# Side-chain replacements in a minibinder for inosine-5'-monophosphate dehydrogenase

The target was inosine-5'-monophosphate dehydrogenase from Aneurinibacillus.

Target sequence: MIVEQLMTRDVITISPSTPIQDAEKIMQEKNIRRLLVVENSKPVGIIVYRDMIGALNSPTILKETPIEWVMTRKLVTTSPDTNVIEAIHVLRRHKINALPVIDGDKLVGIITVVDLLHELTRRLENDPN

Starting binder: SKAERQYLISALTWLARQILAVIREKTSAHDEVDAFEAELDRIVGPPEVDKDEFVRFLKRFLAFMDRLDKESGGDDFQ

Here is the predicted structure of the unmutated complex.
């Protein structure tokens, strides 16, 4: 079983120039706590709601500040043909709960620990015995 | 297939253990984590795993994760 079989292809993303206030609105409207930042189809960062809101406590960070100023640039990613067990190991090693899926240099999906557990539980339940 | 089932059970067991370890590190729900770990050990210990029992365990575990997210005031796992 490989990542491509389980990944979510509809990844909600923003550009590096997106203001913090707009990223916050997207997170609220979509009921999500993180956004992948993409430039020219390439992932360049990630922003987590708690870190974004924490950054607004700084006097130099305004709601109009582009997200690239506050985003995390070190991305841990996986590929579509990666074995699911290996992808889970990567999640644990880096103490993260989501992996962007990259094919070549382009974002093609995302996997989260909750989505993985839910999807694999569904597949096991439906497995013909 | 039997190979696919065994693979799914192995992957889900690994994932559940990793998520339980994260919950133990990040929350005060240690007694509940201990209970889930003990139940997981009991279910996957036999040479043949009862699929229906394991699926019911996983559904209880998913509900537990959802409750923790609501209590933290956010979706730490989404």
């Amino acid at each position: 079983m490989i990542v491509e079989q389980l990944m979510t292809r509809d990844v909600i993303t923003i550009s590096p120039s997106t203001p913090i206030q707009d990223a916050e609105k997207i997170m609220q409207e979509k009921n999500i706590r993180r956004l992948l930042v993409v430039e020219n189809s390439k992932p360049v960062g990630i922003i987590v709601y708690r870190d974004m809101i924490g950054a607004l406590n700084s006097p130099t960070i305004l709601k109009e500040t582009p997200i690239e100023w506050v985003m995390t640039r070190k991305l841990v990613t996986t590929s579509p043909d990666t074995n699911v067990i290996e992808a889970i190991h990567v999640l644990r090693r880096h103490k993260i709960n989501a992996l962007p899926v990259i094919d070549g240099d382009k974002l093609v999906g995302i996997i989260t620990v909750v989505d993985l557990l839910h999807e694999l539980t569904r597949r096991l339940e439906n497995d013909p015995n | 297939s039997k190979a696919e089932r065994q693979y799914l059970i192995s992957a889900l067991t690994w994932l559940a253990r990793q998520i339980l370890a994260v919950i133990r590190e990040k929350t005060s729900a240690h007694d509940e984590v201990d209970a889930f770990e003990a139940e997981l050990d009991r279910i996957v210990g036999p040479p043949e795993v009862d699929k229906d029992e394991f699926v019911r365990f996983l559904k209880r575990f998913l509900a537990f994760m959802d409750r923790l997210d609501k209590e933290s005031g956010g979706d730490d796992f989404q």

None of these binders was made or tested; all structures and binding effects are predictions.

## Helices 1 and 3 and the tail loop

In step 1, putting E25A into the binder raised its predicted affinity, and this variant became the current lead. Neither glutamate nor alanine at this helix 1 position kept a steady contact with the target, so the contacts did not explain the gain.

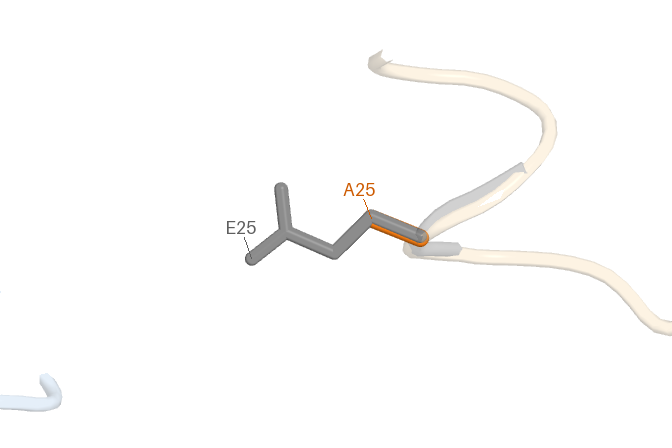
E25A, with the old side chain gray and the new one orange; target residues, blue in other close-ups, are too distant to appear. These views use one predicted model apiece and draw its polar contacts as dashes; some don't hold up in repeat predictions, and the text doesn't count them.

Relative to the current lead, L62N in step 2 was predicted to bind about the same and was not kept. The helix 3 leucine had rested against target L117, H118 and T121. Asparagine reached only H118, but its hydrogen bond there may have offset the lost nonpolar contact.

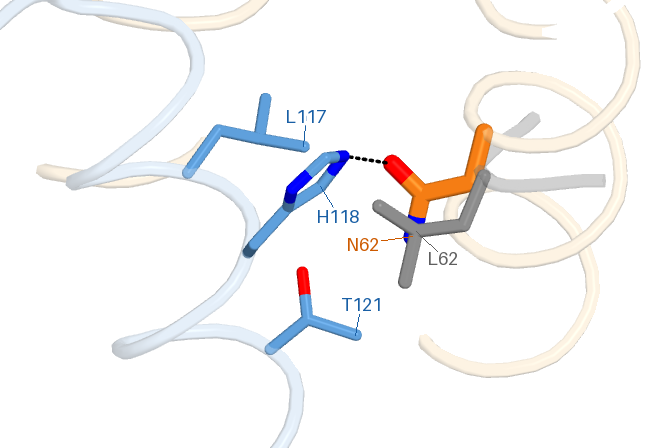
L62N beside target L117, H118 and T121.

Introducing L12S+D75H in step 3 increased predicted affinity, and both replacements were carried forward. In helix 1, L12 had pressed against target L117, L120, T121 and L124. The smaller serine only grazed that surface, while binder L15 gained contact with target L120 and binder L58 with target L117, perhaps because the helices could settle differently. In the tail loop, position 75 exchanged a faint contact with target N31 for one with I12. Neither replacement could be credited alone.

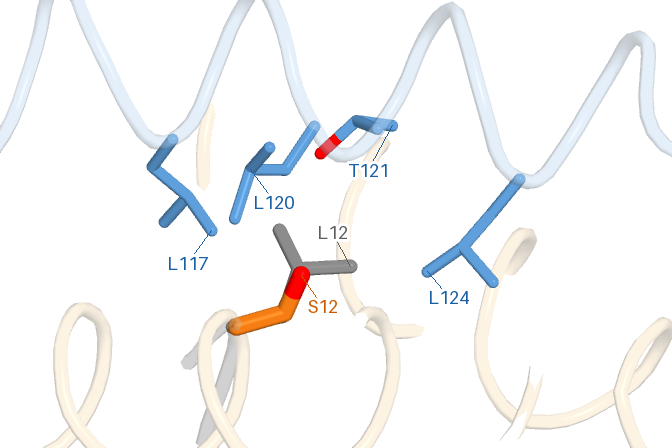
L12S beside target L117, L120, T121 and L124.

## Helix 1 and the target's nonpolar surface

When L15W went into the binder in step 4, predicted affinity fell sharply, and the current lead stayed. Leucine had nestled among target V113, L116, L117 and L120. Tryptophan left L117 and reached target I88, L91 and R92, but the binder shifted, and its I19 lost target V114 and L117. The ring was probably too bulky for this site.

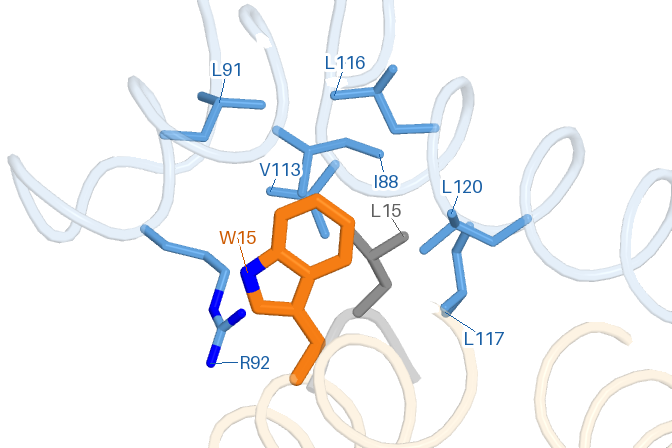
L15W among target I88, L91, R92, V113, L116, L117 and L120.

Against the current lead, Y7T+D66E in step 5 was expected to bind about equally and was set aside. Threonine gave up the tyrosine's contact with target I85 and its hydrogen bond to H89, while position 66 in helix 3 lost a marginal touch on target H118. A new contact between binder A11 and target I88 may have compensated.

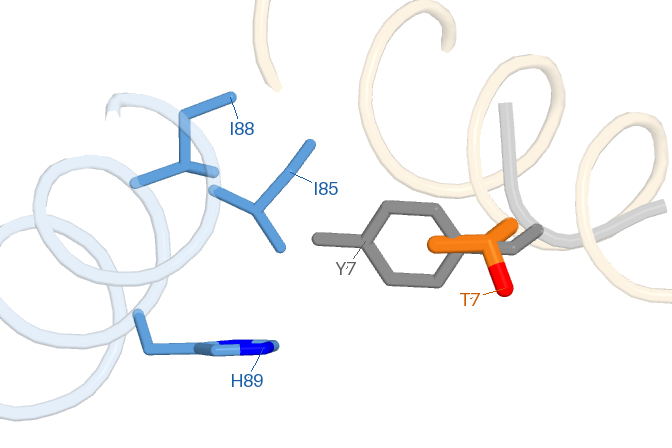
Y7T near target I85, I88 and H89.

Introducing I19E in step 6 greatly decreased predicted affinity, so isoleucine stayed. It had covered target V113, V114 and L117, whereas glutamate retained only V113 and the binder moved. Placing a carboxylate against nonpolar side chains probably cost hydration without supplying a partner for the charge.

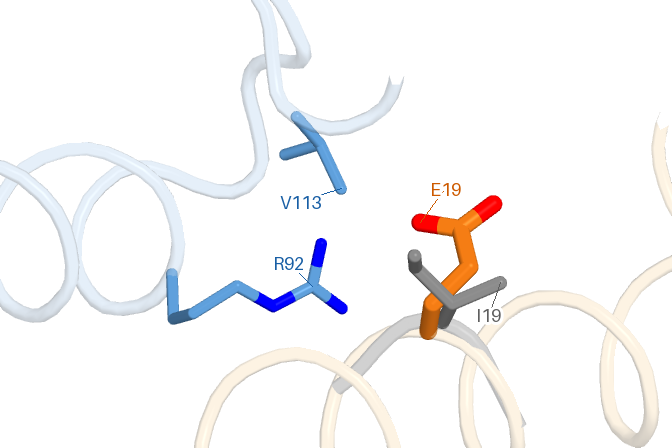
I19E with target R92 and V113.

With I9A in step 7, predicted affinity held, and the current lead was retained. Both side chains only skimmed target L124, which suggested a peripheral role, although binder K51 lost its contacts with that residue.

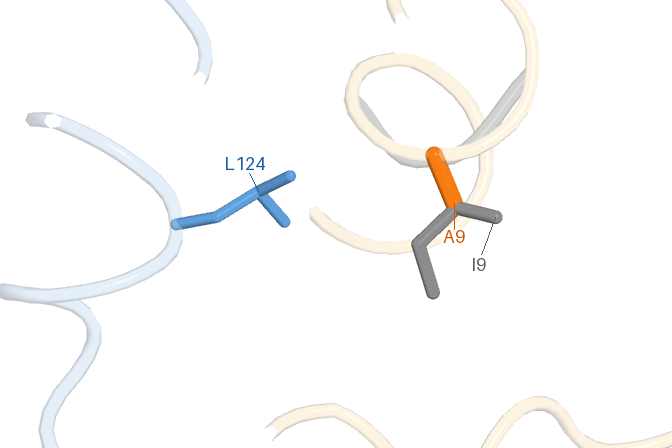
I9A beside target L124.

Relative to the current lead, L15W+K26E in step 8 was predicted to bind far worse and was dropped. Tryptophan again reached toward target I88, L91 and R92 as the binder shifted, and binder I19 lost target V113 and V114. Glutamate at position 26 made less contact with target R33 than lysine had. Step 4 had shown that L15W alone sufficed for a large loss.

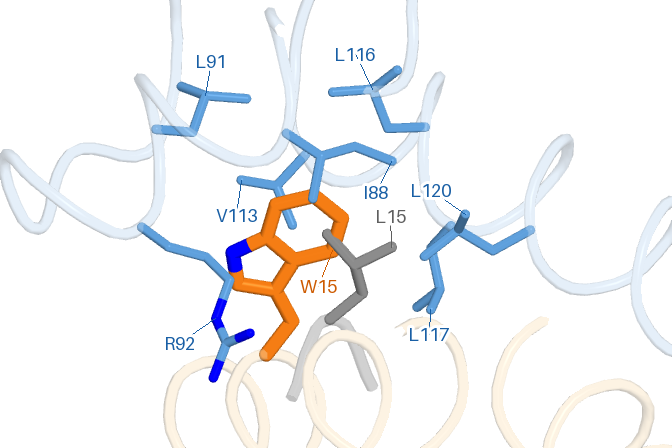
L15W, in the variant with K26E, among target I88, L91, R92, V113, L116, L117 and L120.

Introducing A11L in step 9 increased computed affinity and gave a new current lead. Alanine had scarcely reached target R92 and L120. Leucine lay against both, as well as target I85 and I88, and binder L15 also gained contact with I88. The longer nonpolar side chain probably filled space that alanine had left open.

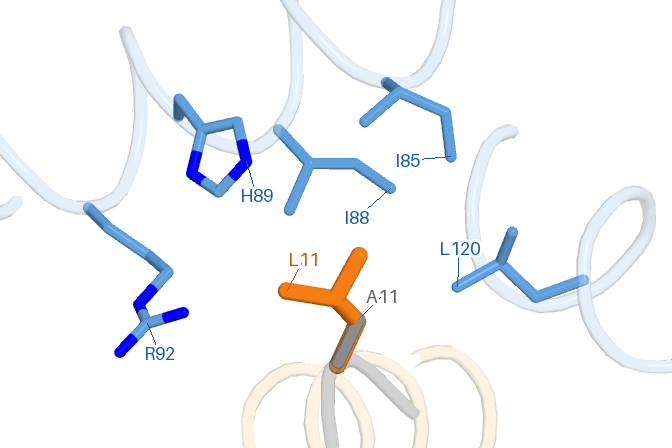
A11L among target I85, I88, H89, R92 and L120.

When S12L+D66L was put in at step 10, predicted affinity fell, and the pair was discarded. Leucine at position 12 regained its contacts with target L117, L120, T121 and L124, but binder L15 lost target I88 and L120. Position 66 lost its light touch on target H118. Together with step 3, this suggested that bulk at position 12 hindered the seating of L15, though neither step isolated the effect.

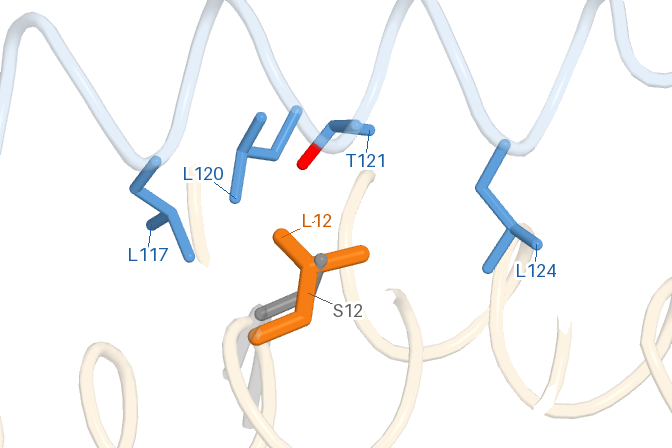
S12L beside target L117, L120, T121 and L124.

## The rim of the interface and helix 3

Compared with the current lead, E4Y+M65A+D76L in step 11 was predicted to bind better, and all three replacements were kept. Binder Y4 in helix 1 brushed target R123, and L76 in the tail brushed target N31, where the acidic residues had made no lasting contact. Alanine at position 65 in helix 3 gave up a faint contact with target V114. Elsewhere, the backbone of binder A25 gained a hydrogen bond to target R33, and binder Q78 met target I110. The benefit may have been indirect and could not be assigned to one replacement.

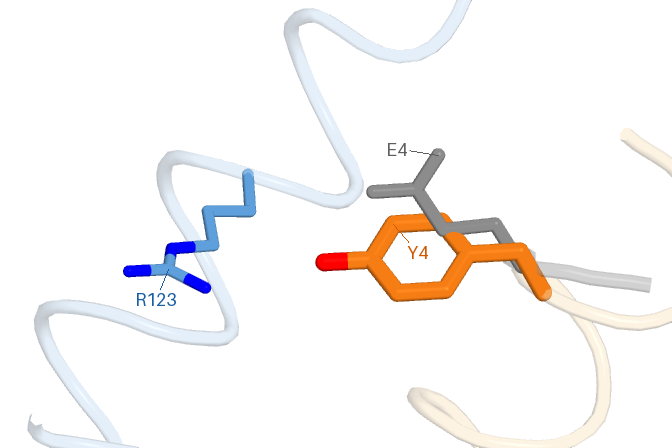
E4Y beside target R123.

Introducing K59Y in step 12 left predicted affinity essentially unchanged, so lysine stayed in helix 3. Its salt bridge to target E125 gave way to a hydrogen bond with E125 and packing against T121 and E125, apparently an even trade.

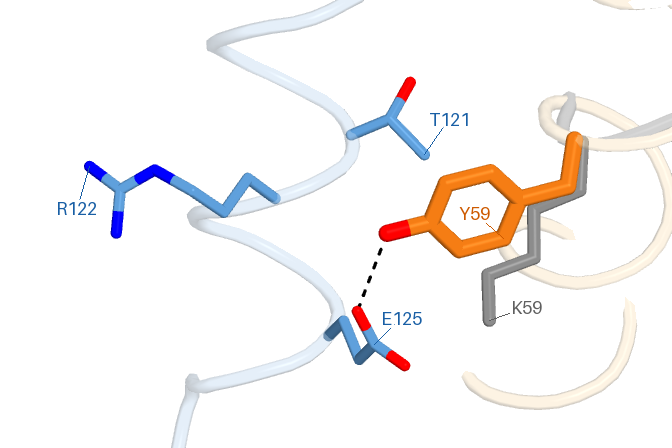
K59Y near target T121, R122 and E125.

When L8M+D66Q went in at step 13, modelled affinity held, and the pair was not adopted. In helix 1, methionine kept the leucine's contact with target L124 and added I85, while glutamine lost the hydrogen bond from binder D66 to target H118. These effects may have been small or may have cancelled.

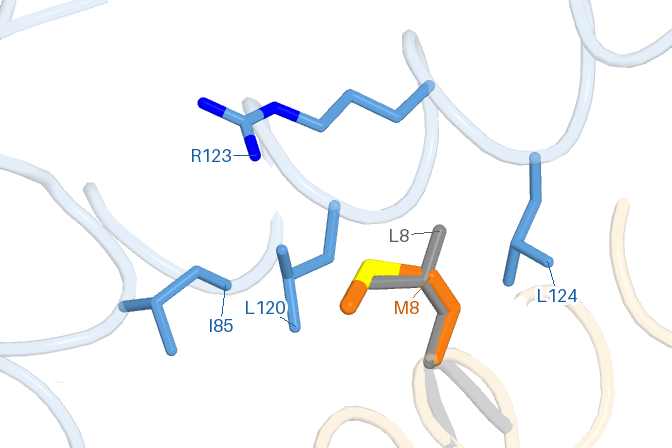
L8M among target I85, L120, R123 and L124.

Relative to the current lead, Y4E+D52T+L62M in step 14 was expected to bind similarly and was not kept. Positions 4 and 52 lost only glancing contacts with target R123 and N129, respectively. In helix 3, methionine covered target L117 and H118 as leucine had, consistent with a conservative nonpolar exchange.

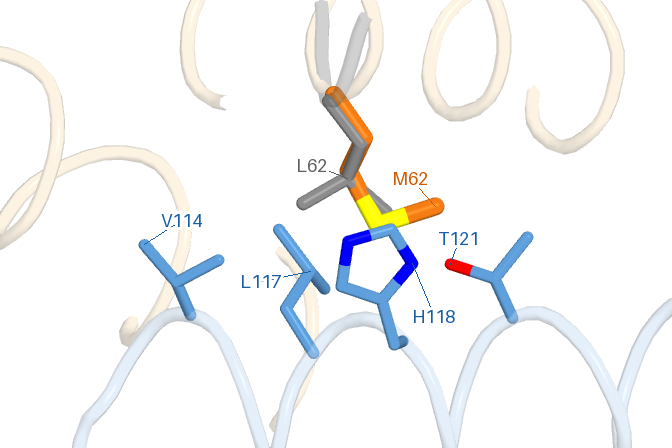
L62M beside target V114, L117, H118 and T121.

Introducing R5T+W14F+D66E in step 15 left predicted affinity about the same, and the current lead stood. In helix 1, threonine replaced the salt bridge to target D127 with a hydrogen bond, and phenylalanine kept target R92 while trading L91 for I88. Glutamate preserved the aspartate's hydrogen bond to target H118. Each new side chain seemed to do comparable work.

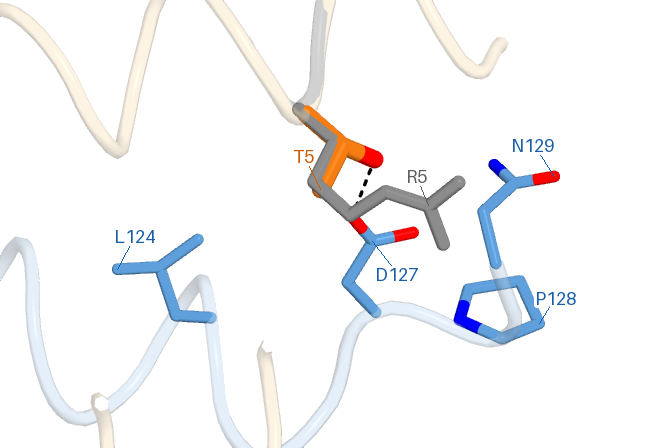
R5T near target L124, D127, P128 and N129.

With K51D in step 16, computed affinity held, and lysine was retained. Aspartate lost this helix 3 residue's hydrogen bonds to the backbone of target L124 and D127. Binder R5 left its salt bridge and bonded to the backbone of those same residues, possibly making up the difference.

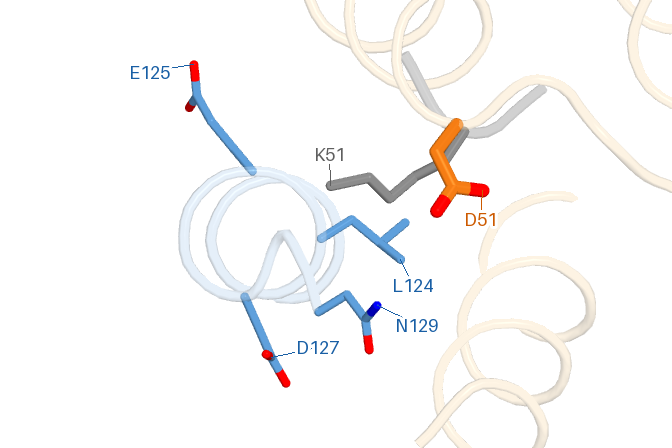
K51D near target L124, E125, D127 and N129.

## The tail loop and the helical faces

Against the current lead, F54Q+H75F+F77W in step 17 was predicted to bind about equally and was set aside. Glutamine in helix 3 lost the phenylalanine's contact with target L124. In the tail, F75 stayed against target D10 and I12 without the histidine's hydrogen bond, and W77 covered target T112 and V114 as F77 had. Both tail sites appeared to accept different rings.

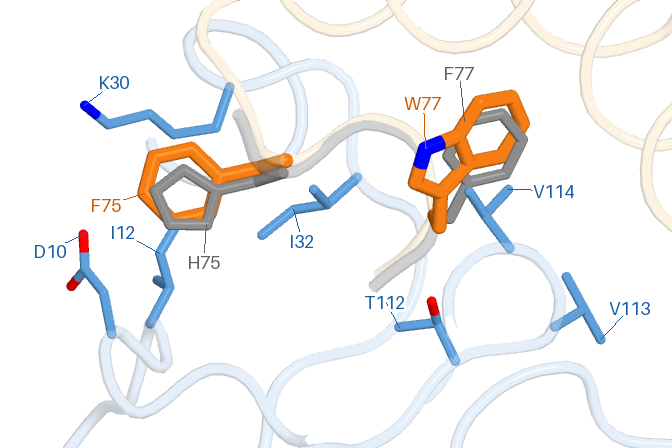
F77W and H75F with target D10, I12, K30, I32, T112, V113 and V114.

Introducing A25V in step 18 left modelled affinity about level, so alanine stayed in helix 1. Its backbone hydrogen bond to target R33 gave way to a slight touch, perhaps balanced by a new hydrogen bond from binder Y4 to target R123.

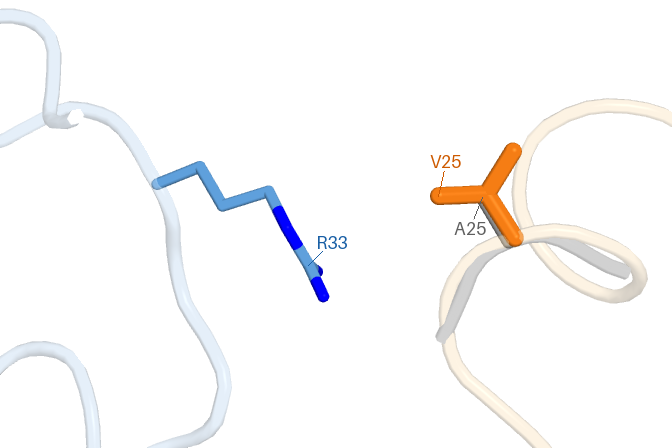
A25V beside target R33.

When S12Y+A16W+L62A was put in at step 19, predicted affinity fell steeply, and the variant was rejected. In helix 1, tyrosine pressed against target L120 and L124 and hydrogen-bonded to the L120 backbone, while tryptophan leaned on target L117, all sites the small residues had only grazed. In helix 3, alanine gave up most of the leucine's contact with target L117 and H118. Binder L8 and I9 lost target L124, and binder R5 lost its salt bridge. Crowding along helix 1 was a plausible cause, but the replacements were not tried separately.

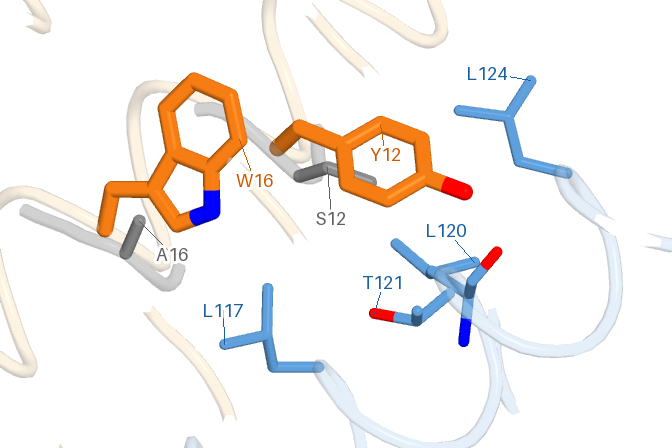
S12Y and A16W beside target L117, L120, T121 and L124.

## What the target wants from a binder

The best design came from step 11. It carried E4Y+A11L+L12S+E25A+M65A+D75H+D76L and was predicted to bind far better than the start.

Final binder: SKAYRQYLISLSTWLARQILAVIRAKTSAHDEVDAFEAELDRIVGPPEVDKDEFVRFLKRFLAFADRLDKESGGHLFQ

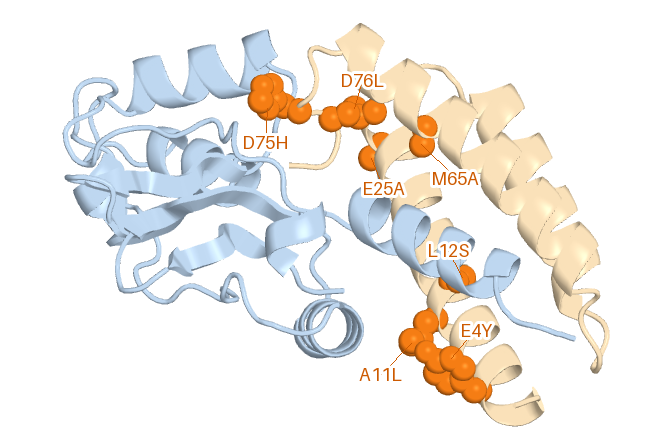
The final complex, with the target pale blue, the binder pale orange and side chains that differ from the start as orange spheres.

The predictions favored medium-sized aliphatic side chains at binder positions 11, 15 and 19, covering target I85, I88, V113, V114, L116, L117 and L120. They also favored designs with a small serine at position 12, although that position never changed alone. Binder L58, F61 and L62 surrounded target L117 from helix 3, and rings at tail positions 75 and 77 extended the interface to target I12 and T112.

Polar contacts from binder positions 5, 7, 51, 59 and 66 could be exchanged or lost with little predicted effect, and position 62 accepted asparagine or methionine. The predictions disfavored tryptophan at 15, glutamate at 19, and large rings at 12 and 16 combined with alanine at 62. Overall, they favored filling the open space along the target's nonpolar surface without crowding it or burying a charge against it.